A tryptophan on a helix sits at the heart of this site on a CAP domain-containing protein from Mycobacteriaceae, with loops and a strand nearby. The binder is a 116-residue nanobody.

Target sequence: MAIALTAFSVSVAPSAAADSTDLLRAAVAAARPAACPVRSDPVIDQAADEINKTTDRWINNTARAVPETNALPILKELGYGGSKASILSGASTSATNAIKATLIQGFQLVPDCSYKDYGVSTLYNAKKDMILTTVVLAA

Starting nanobody: QLQLVESGGGLVQAGGSMRLSCAASGTIIVMQTGWHRQAPGKQRELVAKIYRGYSVYDDSVKGRFTISRDNTKNTVYLQMNSLKVEDTAVYYCAAEDPKDNYKQYWGQGTQVTVSS

The predicted pose of the binder on its target:
Amino acid sequence: MAIALTAFSVSVAPSAAADSTDLLRAAVAAARPAACPVRSDPVIDQAADEINKTTDRWINNTARAVPETNALPILKELGYGGSKASILSGASTSATNAIKATLIQGFQLVPDCSYKDYGVSTLYNAKKDMILTTVVLAA
Amino acid sequence: QLQLVESGGGLVQAGGSMRLSCAASGTIIVMQTGWHRQAPGKQRELVAKIYRGYSVYDDSVKGRFTISRDNTKNTVYLQMNSLKVEDTAVYYCAAEDPKDNYKQYWGQGTQVTVSS
């Protein structure tokens, strides 16, 4: 009798989504003046993920609530101690264009040295075949 | 109280086009707005919605219908192209105010009839 081993199917997710998050993070950092670099913060990444999910649910009609427009309550809930925040968002069928849209929206905010910390999120929306991007700037 | 008034409905042949308008009595820029329709004997269904530059369409109308909004006129539009008999329904404009516990506002509806 052969012993049957249950094989785990290892699916490699398309690397485009993982690459997209790294690209977005790098693009935000590159848009800052060298004199005031912005710090990547995993807590703010988590806030950006939650905000990005509100957009995803609204697009899919699985939630009545509109996409989130205020990051401070989520940041406080996650333990971030700052007092100001801004949300930037983008959506496109390509990661490059979603990132570009996000940075165009934030062309005055991303370079603003009064923001000290940031987080990023990318999310693939299969229903609309789109990449959703969110940046949270905070201080 | 925000009031919504639809206009632009009527009779159109299949393959034709029609534009619906929804005039709001006050500012809608912070609200989510959209169009629903109800065919005889069916439940009301979402057709399209728009919020802060995001537009979402039911799959049955994607590529044929376009929702838009003019915030300076407080008006929501639905451009309907390539109309099918299955699009025959009463079309309702709707708005929801996220800042007022998602209070809903509905228009009285406008009939769209697509003849073959």

Numbering is sequential along each chain, with no antibody scheme, which makes that target tryptophan Trp58. Every structure here is a computed prediction, and every outcome is judged from the modeled interface, not measured.

## Q32E

Gln32 in the binder's CDR1 hydrogen-bonds to target Trp58 and the Arg64 backbone, and touches Val66. The Q32E mutant is predicted to bind about as tightly as the start, which is kept. The similarly shaped glutamate retains the bond to Trp58 and leans on it, perhaps offsetting the other contacts it loses.

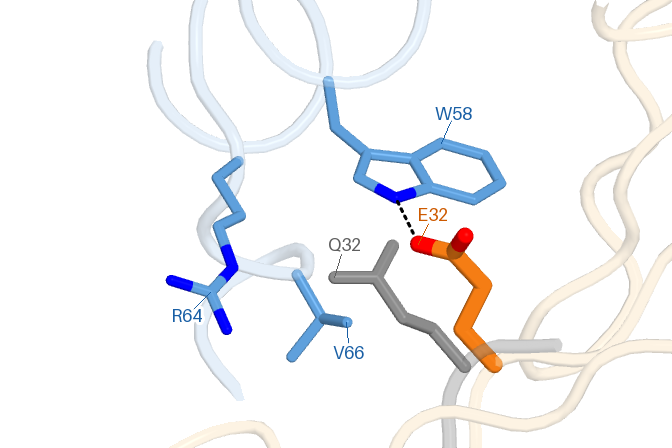
Q32E beside target Trp58, Arg64 and Val66, with the old side chain gray, the new one orange and the target residues blue. Here and below, any dashes link polar atoms that lie close in one sampled model; the text counts only contacts that most of the models share.

## Y54G + Y102V

Binder Tyr54 lies against target Thr55 and Trp58 and hydrogen-bonds to Ser89, while binder Tyr102 holds the target loop from Arg64 to Val66. Given both edits, the binder will likely bind far worse. No reliable pose emerges. Losing aromatic surface is a plausible cause, but the blame cannot be divided.

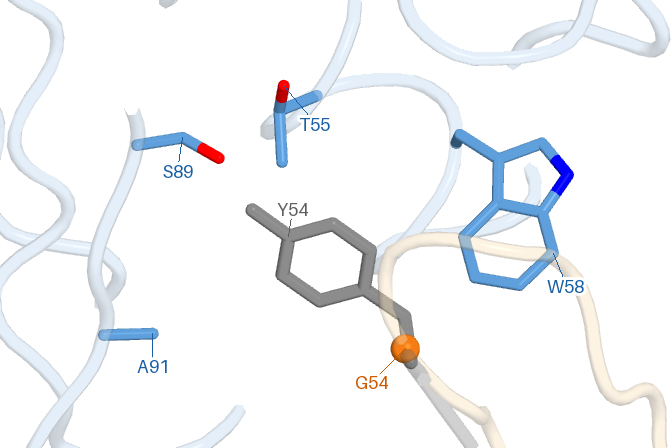
Y54G, laid onto the earlier pose, with target Thr55, Trp58, Ser89 and Ala91.

## E96K + Y102D

In CDR3, Glu96 forms a salt bridge with target Arg64, which binder Tyr102 also contacts. Modeling suggests that this pair loosens binding. The pose is uncertain, though lysine could repel the arginine, and aspartate cannot cover the loop as a ring does.

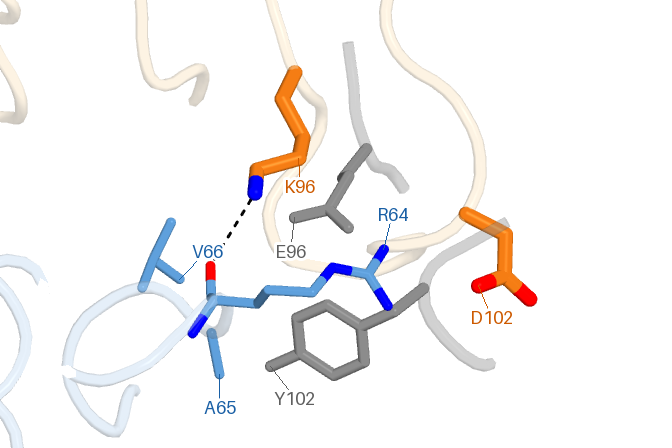
E96K + Y102D with target Arg64, Ala65 and Val66.

## I50V

Ile50 in CDR2 only grazes target Trp58. Relative to the start, I50V makes the predicted interaction neither stronger nor weaker, and it is not kept. Valine is just as peripheral, so the missing methyl group probably matters little.

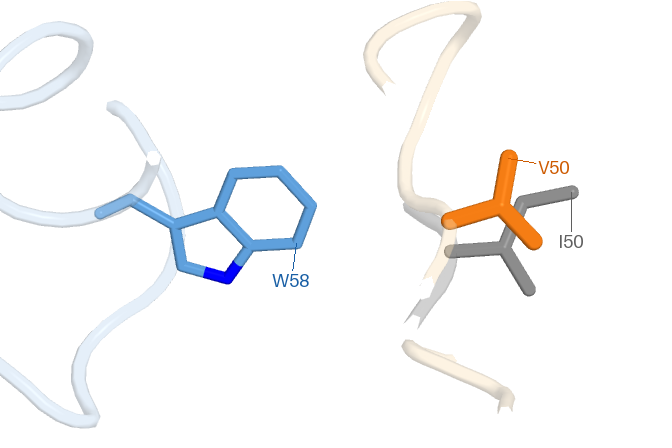
I50V beside target Trp58.

## Y51N

Binder Tyr51 rests against target Trp58, Val66 and Pro67. I'd call Y51N a heavy loser for predicted binding. The mutant cannot be placed with confidence, but a short, polar amide seems a poor substitute for a ring that spans helix and loop.

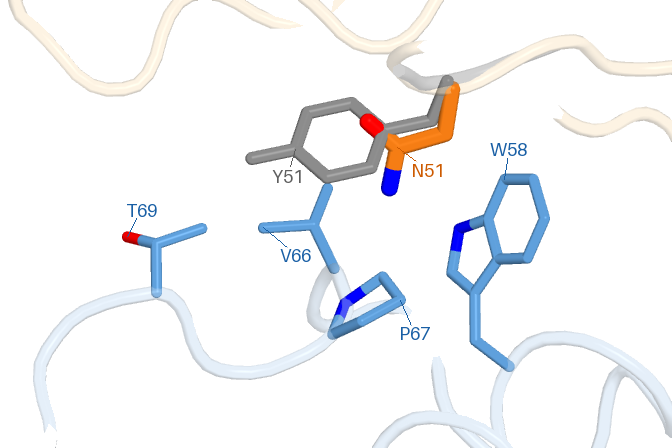
Y51N, laid onto the earlier pose, with target Trp58, Val66, Pro67 and Thr69.

## R52Y

Binder Arg52 leans on target Thr69. The R52Y mutant is predicted to bind less tightly than the start. Its geometry is unresolved, and the modest original contact does not clearly explain the loss.

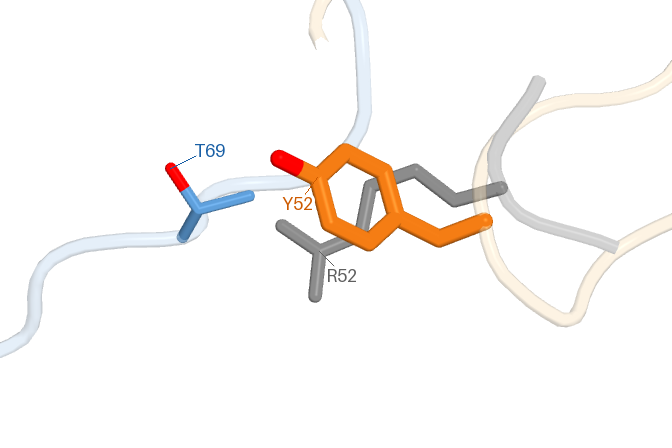
R52Y beside target Thr69.

## K49Q

Binder Lys49 lies along target Trp58 and hydrogen-bonds to that residue's backbone and to Asn61. With K49Q, the binder will likely bind far worse. There is no dependable pose to inspect, but glutamine is shorter and uncharged, and may fail to reach the same partners.

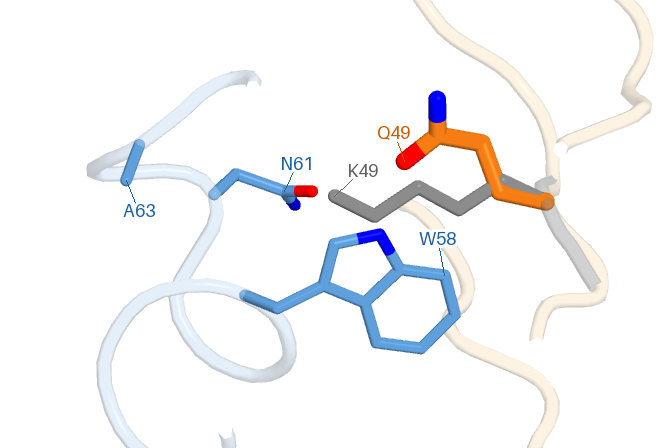
K49Q, laid onto the earlier pose, with target Trp58, Asn61 and Ala63.

## Y51V

This edit puts a small hydrophobic residue where binder Tyr51 meets target Trp58, Val66 and Pro67. Modeling suggests that Y51V greatly loosens binding, leaving no trustworthy pose. Since both asparagine and valine fall short, the position probably depends on tyrosine's size and shape more than on hydrophobicity alone.

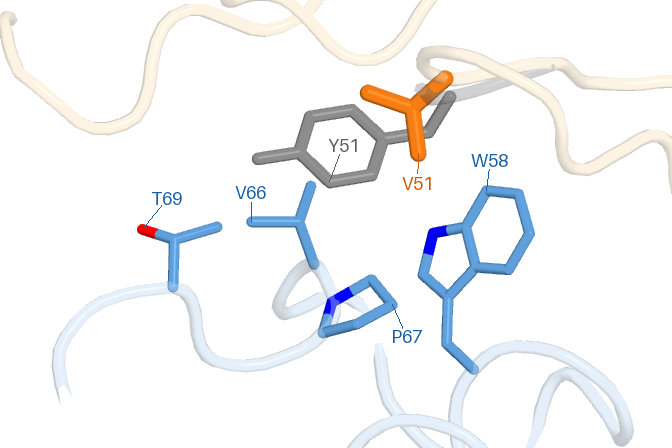
Y51V, laid onto the earlier pose, with target Trp58, Val66, Pro67 and Thr69.

## Q104S

Gln104 in CDR3 sits against target Arg64. Relative to the start, still the best design so far, Q104S leaves the predicted interaction about as strong. Serine hardly reaches the arginine, suggesting that this contact is dispensable.

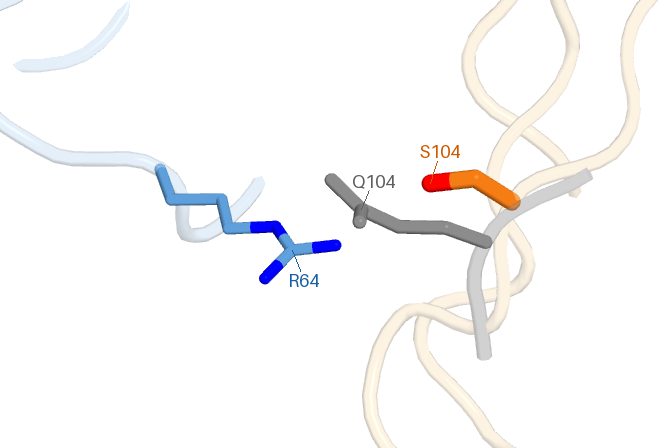
Q104S beside target Arg64.

## G53Q

Gly53 in CDR2 has no lasting contact with the target. I'd call G53Q a big winner for predicted binding, and it becomes the best design so far. The glutamine hydrogen-bonds to Ser89 on the target's strand, likely adding an anchor where glycine has no side chain to offer.

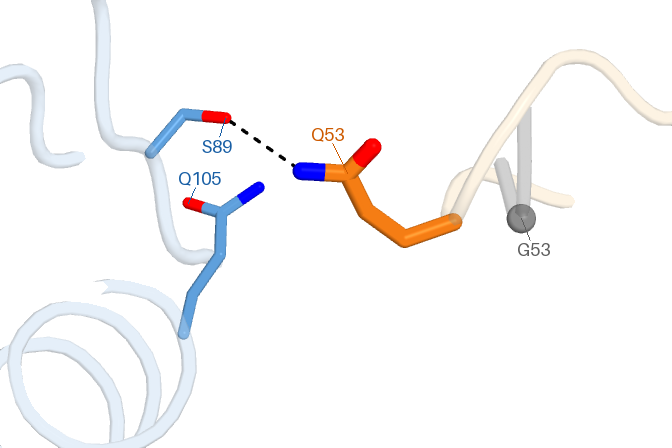
G53Q with target Ser89 and Gln105.

## K49V

With G53Q carried forward, this edit replaces binder Lys49, the partner of target Trp58 and Asn61. The K49V mutant is predicted to bind far less tightly. No convincing pose is found. Like glutamine, valine lacks the long chain and charged tip that appear to suit this spot.

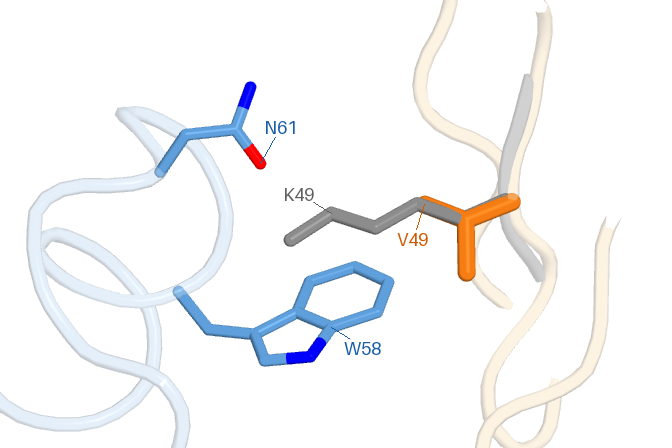
K49V, laid onto the earlier pose, with target Trp58 and Asn61.

## Q32T + E96I

Binder Gln32 touches target Trp58, Arg64 and Val66, and binder Glu96 pairs with the charge of Arg64. Given both edits, the binder will likely bind much the same, so neither is kept. Threonine still hydrogen-bonds to Trp58, while isoleucine rests against Arg64 and binder Gln104 gains a hydrogen bond to it. These may offset losing the salt bridge and some contacts with target Val66 and Thr69.

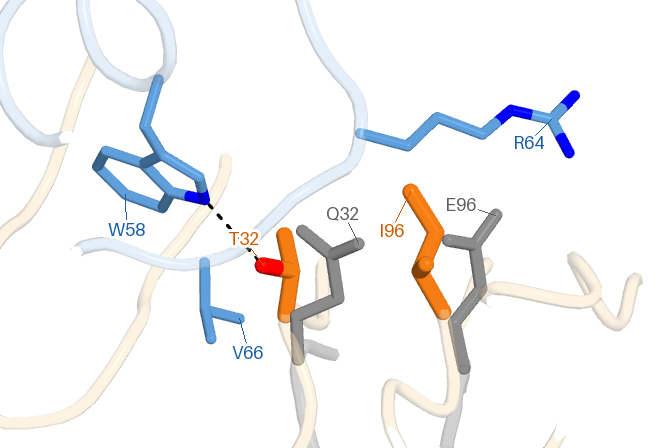
Q32T + E96I with target Trp58, Arg64 and Val66.

## Q32E on the G53Q design

Binder Gln32, still touching target Trp58, Arg64 and Val66, again becomes glutamate. The modeled complex suggests that binding is essentially unchanged from the best design so far. Glutamate engages only Trp58, as threonine does, which may be all this position needs.

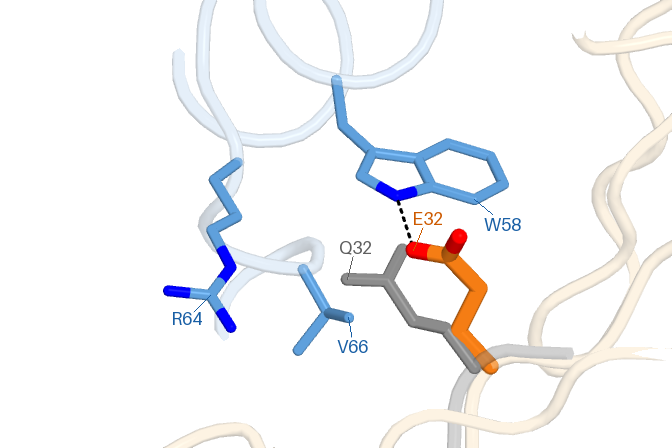
Q32E with target Trp58, Arg64 and Val66.

## Y54F + E96T

Binder Tyr54 now touches target Thr55, Trp58 and Pro67 and hydrogen-bonds to Ser89, while binder Glu96 keeps its salt bridge to target Arg64. Relative to the best design so far, the pair makes the predicted interaction stronger, and both edits are carried forward.

Phenylalanine gives up the hydrogen bond but extends its packing to target Ser89 and Ala91. Threonine makes no steady contact. Binder Gln53 shifts its bond to the Ser89 backbone, and binder Gln32 leaves target Arg64 and Val66 to lean on Trp58. Removing the hydroxyl may let the ring settle against the strand, though neither edit is tested alone.

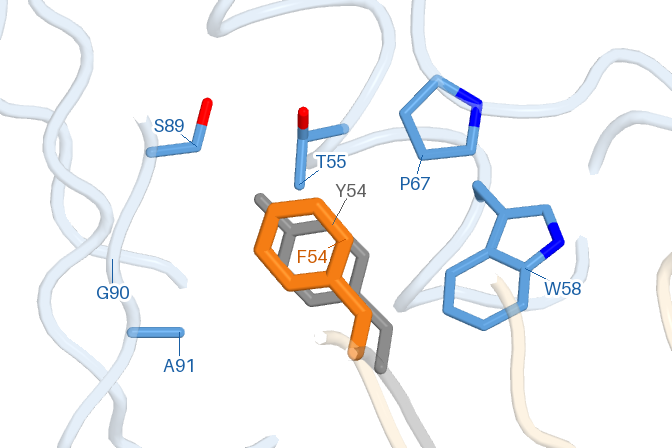
Y54F with target Thr55, Trp58, Pro67, Ser89, Gly90 and Ala91.

## F54L + N101G

Binder Phe54 spans the target from Thr55 and Trp58 to Pro67 and the strand, whereas binder Asn101 only brushes target Arg64. I'd call this pair neutral for predicted binding, and it is set aside. Leucine keeps just Trp58 and Pro67, glycine stays marginal, and binder Gln53 picks up target Gln105. A smaller hydrophobic side chain may therefore suffice at position 54 in this setting.

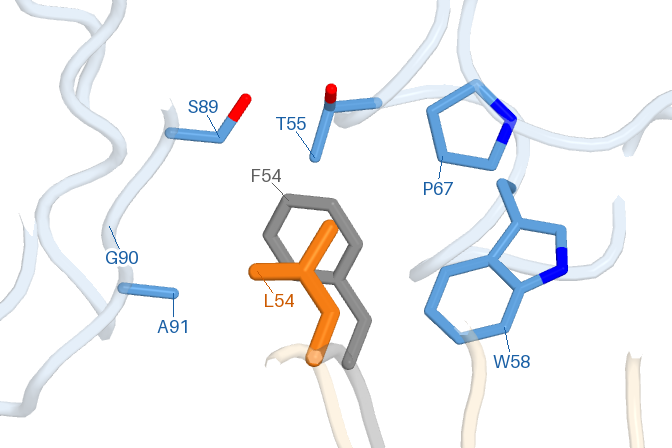
F54L with target Thr55, Trp58, Pro67, Ser89, Gly90 and Ala91.

## V56P

Val56 in CDR2 sits against target Trp58 and Ile59. The V56P mutant is predicted to bind more tightly and becomes the best design so far. Proline touches the same residues, so contacts do not explain the gain. Its ring restricts the backbone and may steady CDR2 in its bound shape.

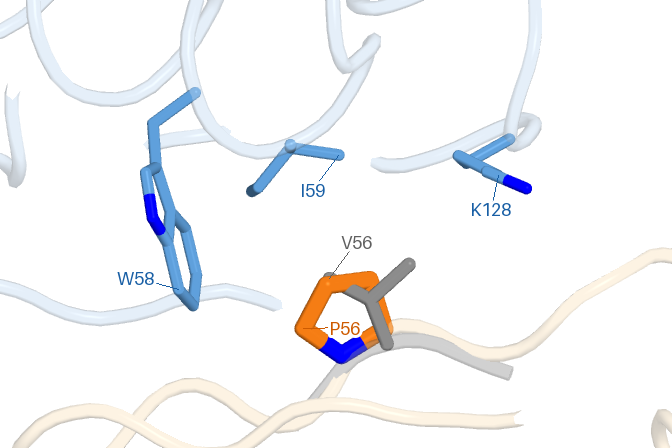
V56P with target Trp58, Ile59 and Lys128.

## Q53Y + Y102R

Binder Gln53 bonds to the backbone of target Ser89. Binder Tyr102 covers target Arg64 and Ala65 and bonds to the Val66 backbone. Given both edits, the binder will likely bind far worse. The new tyrosine trades the Ser89 bond for contact with target Gln105, and the new arginine scarcely meets Arg64, perhaps because like charges repel. Either loss could be responsible.

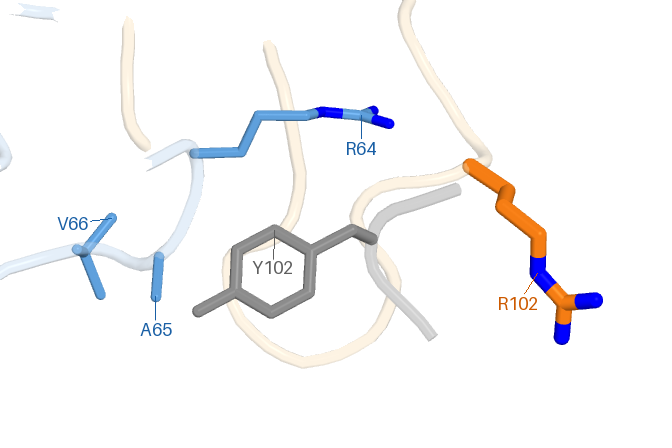
Y102R with target Arg64, Ala65 and Val66.

## K49S + Y51F

Binder Lys49 engages target Trp58 and Asn61, while binder Tyr51 lies against target Trp58, Val66, Pro67 and Thr69. Modeling suggests that the pair sharply loosens binding versus the best design so far, and no clear pose results. Given the other lysine replacements, the short serine could account for this, so the effect of Y51F remains unknown.

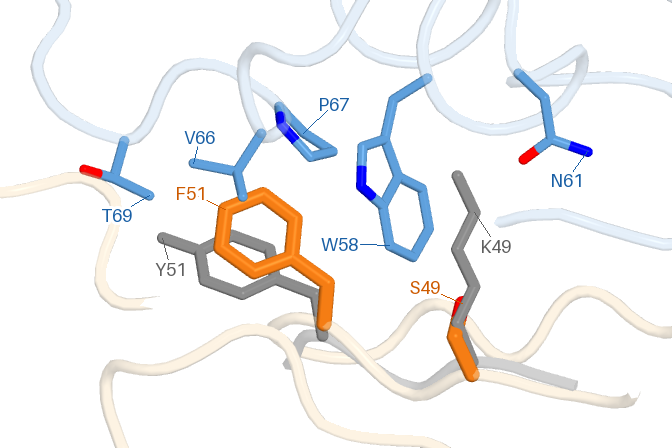
K49S + Y51F, laid onto the earlier pose, with target Trp58, Asn61, Val66, Pro67 and Thr69.

## What the predictions favor

The best design overall carries G53Q + Y54F + V56P + E96T and is predicted to bind far better than the start.

Final nanobody: QLQLVESGGGLVQAGGSMRLSCAASGTIIVMQTGWHRQAPGKQRELVAKIYRQFSPYDDSVKGRFTISRDNTKNTVYLQMNSLKVEDTAVYYCAATDPKDNYKQYWGQGTQVTVSS

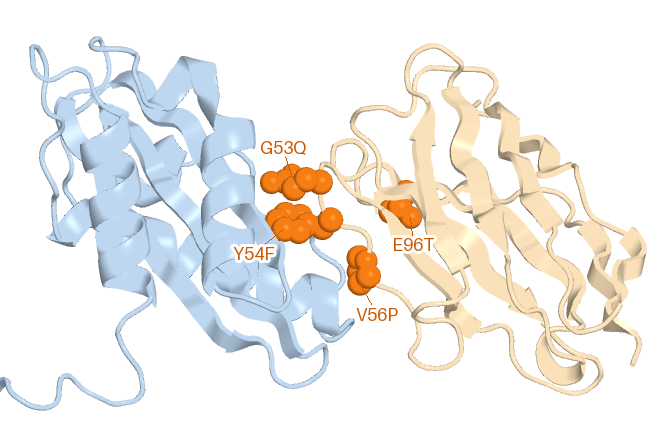
The whole final complex, with the target pale blue, the binder pale orange and the side chains that differ from the start as orange spheres.

In this confidently modeled complex, CDR2 carries most of the interface, gathered around target Trp58. Binder Tyr57 and framework residues Asp59 and Lys62 also hold target Lys128.

On the binder, the predictions favor a long, positive lysine at 49 to reach target Trp58 and Asn61, and a broad tyrosine ring at 51 between helix and loop. They favor glutamine at 53 to bond with the strand, a hydrophobic phenylalanine or possibly leucine at 54, and proline at 56. Arginine is preferred to tyrosine at 52. Tyr102 looks worth keeping against the target's Arg64 loop, although it is only ever changed alongside another residue.

Binder positions 32, 50, 96, 101 and 104 tolerate some change, and the salt bridge to target Arg64 appears optional. The edits to avoid are those that shorten Lys49 or swap Tyr51 for a small residue and, less certainly, those that strip the side chain from 54, put a positive charge at 96 or remove the ring at 102.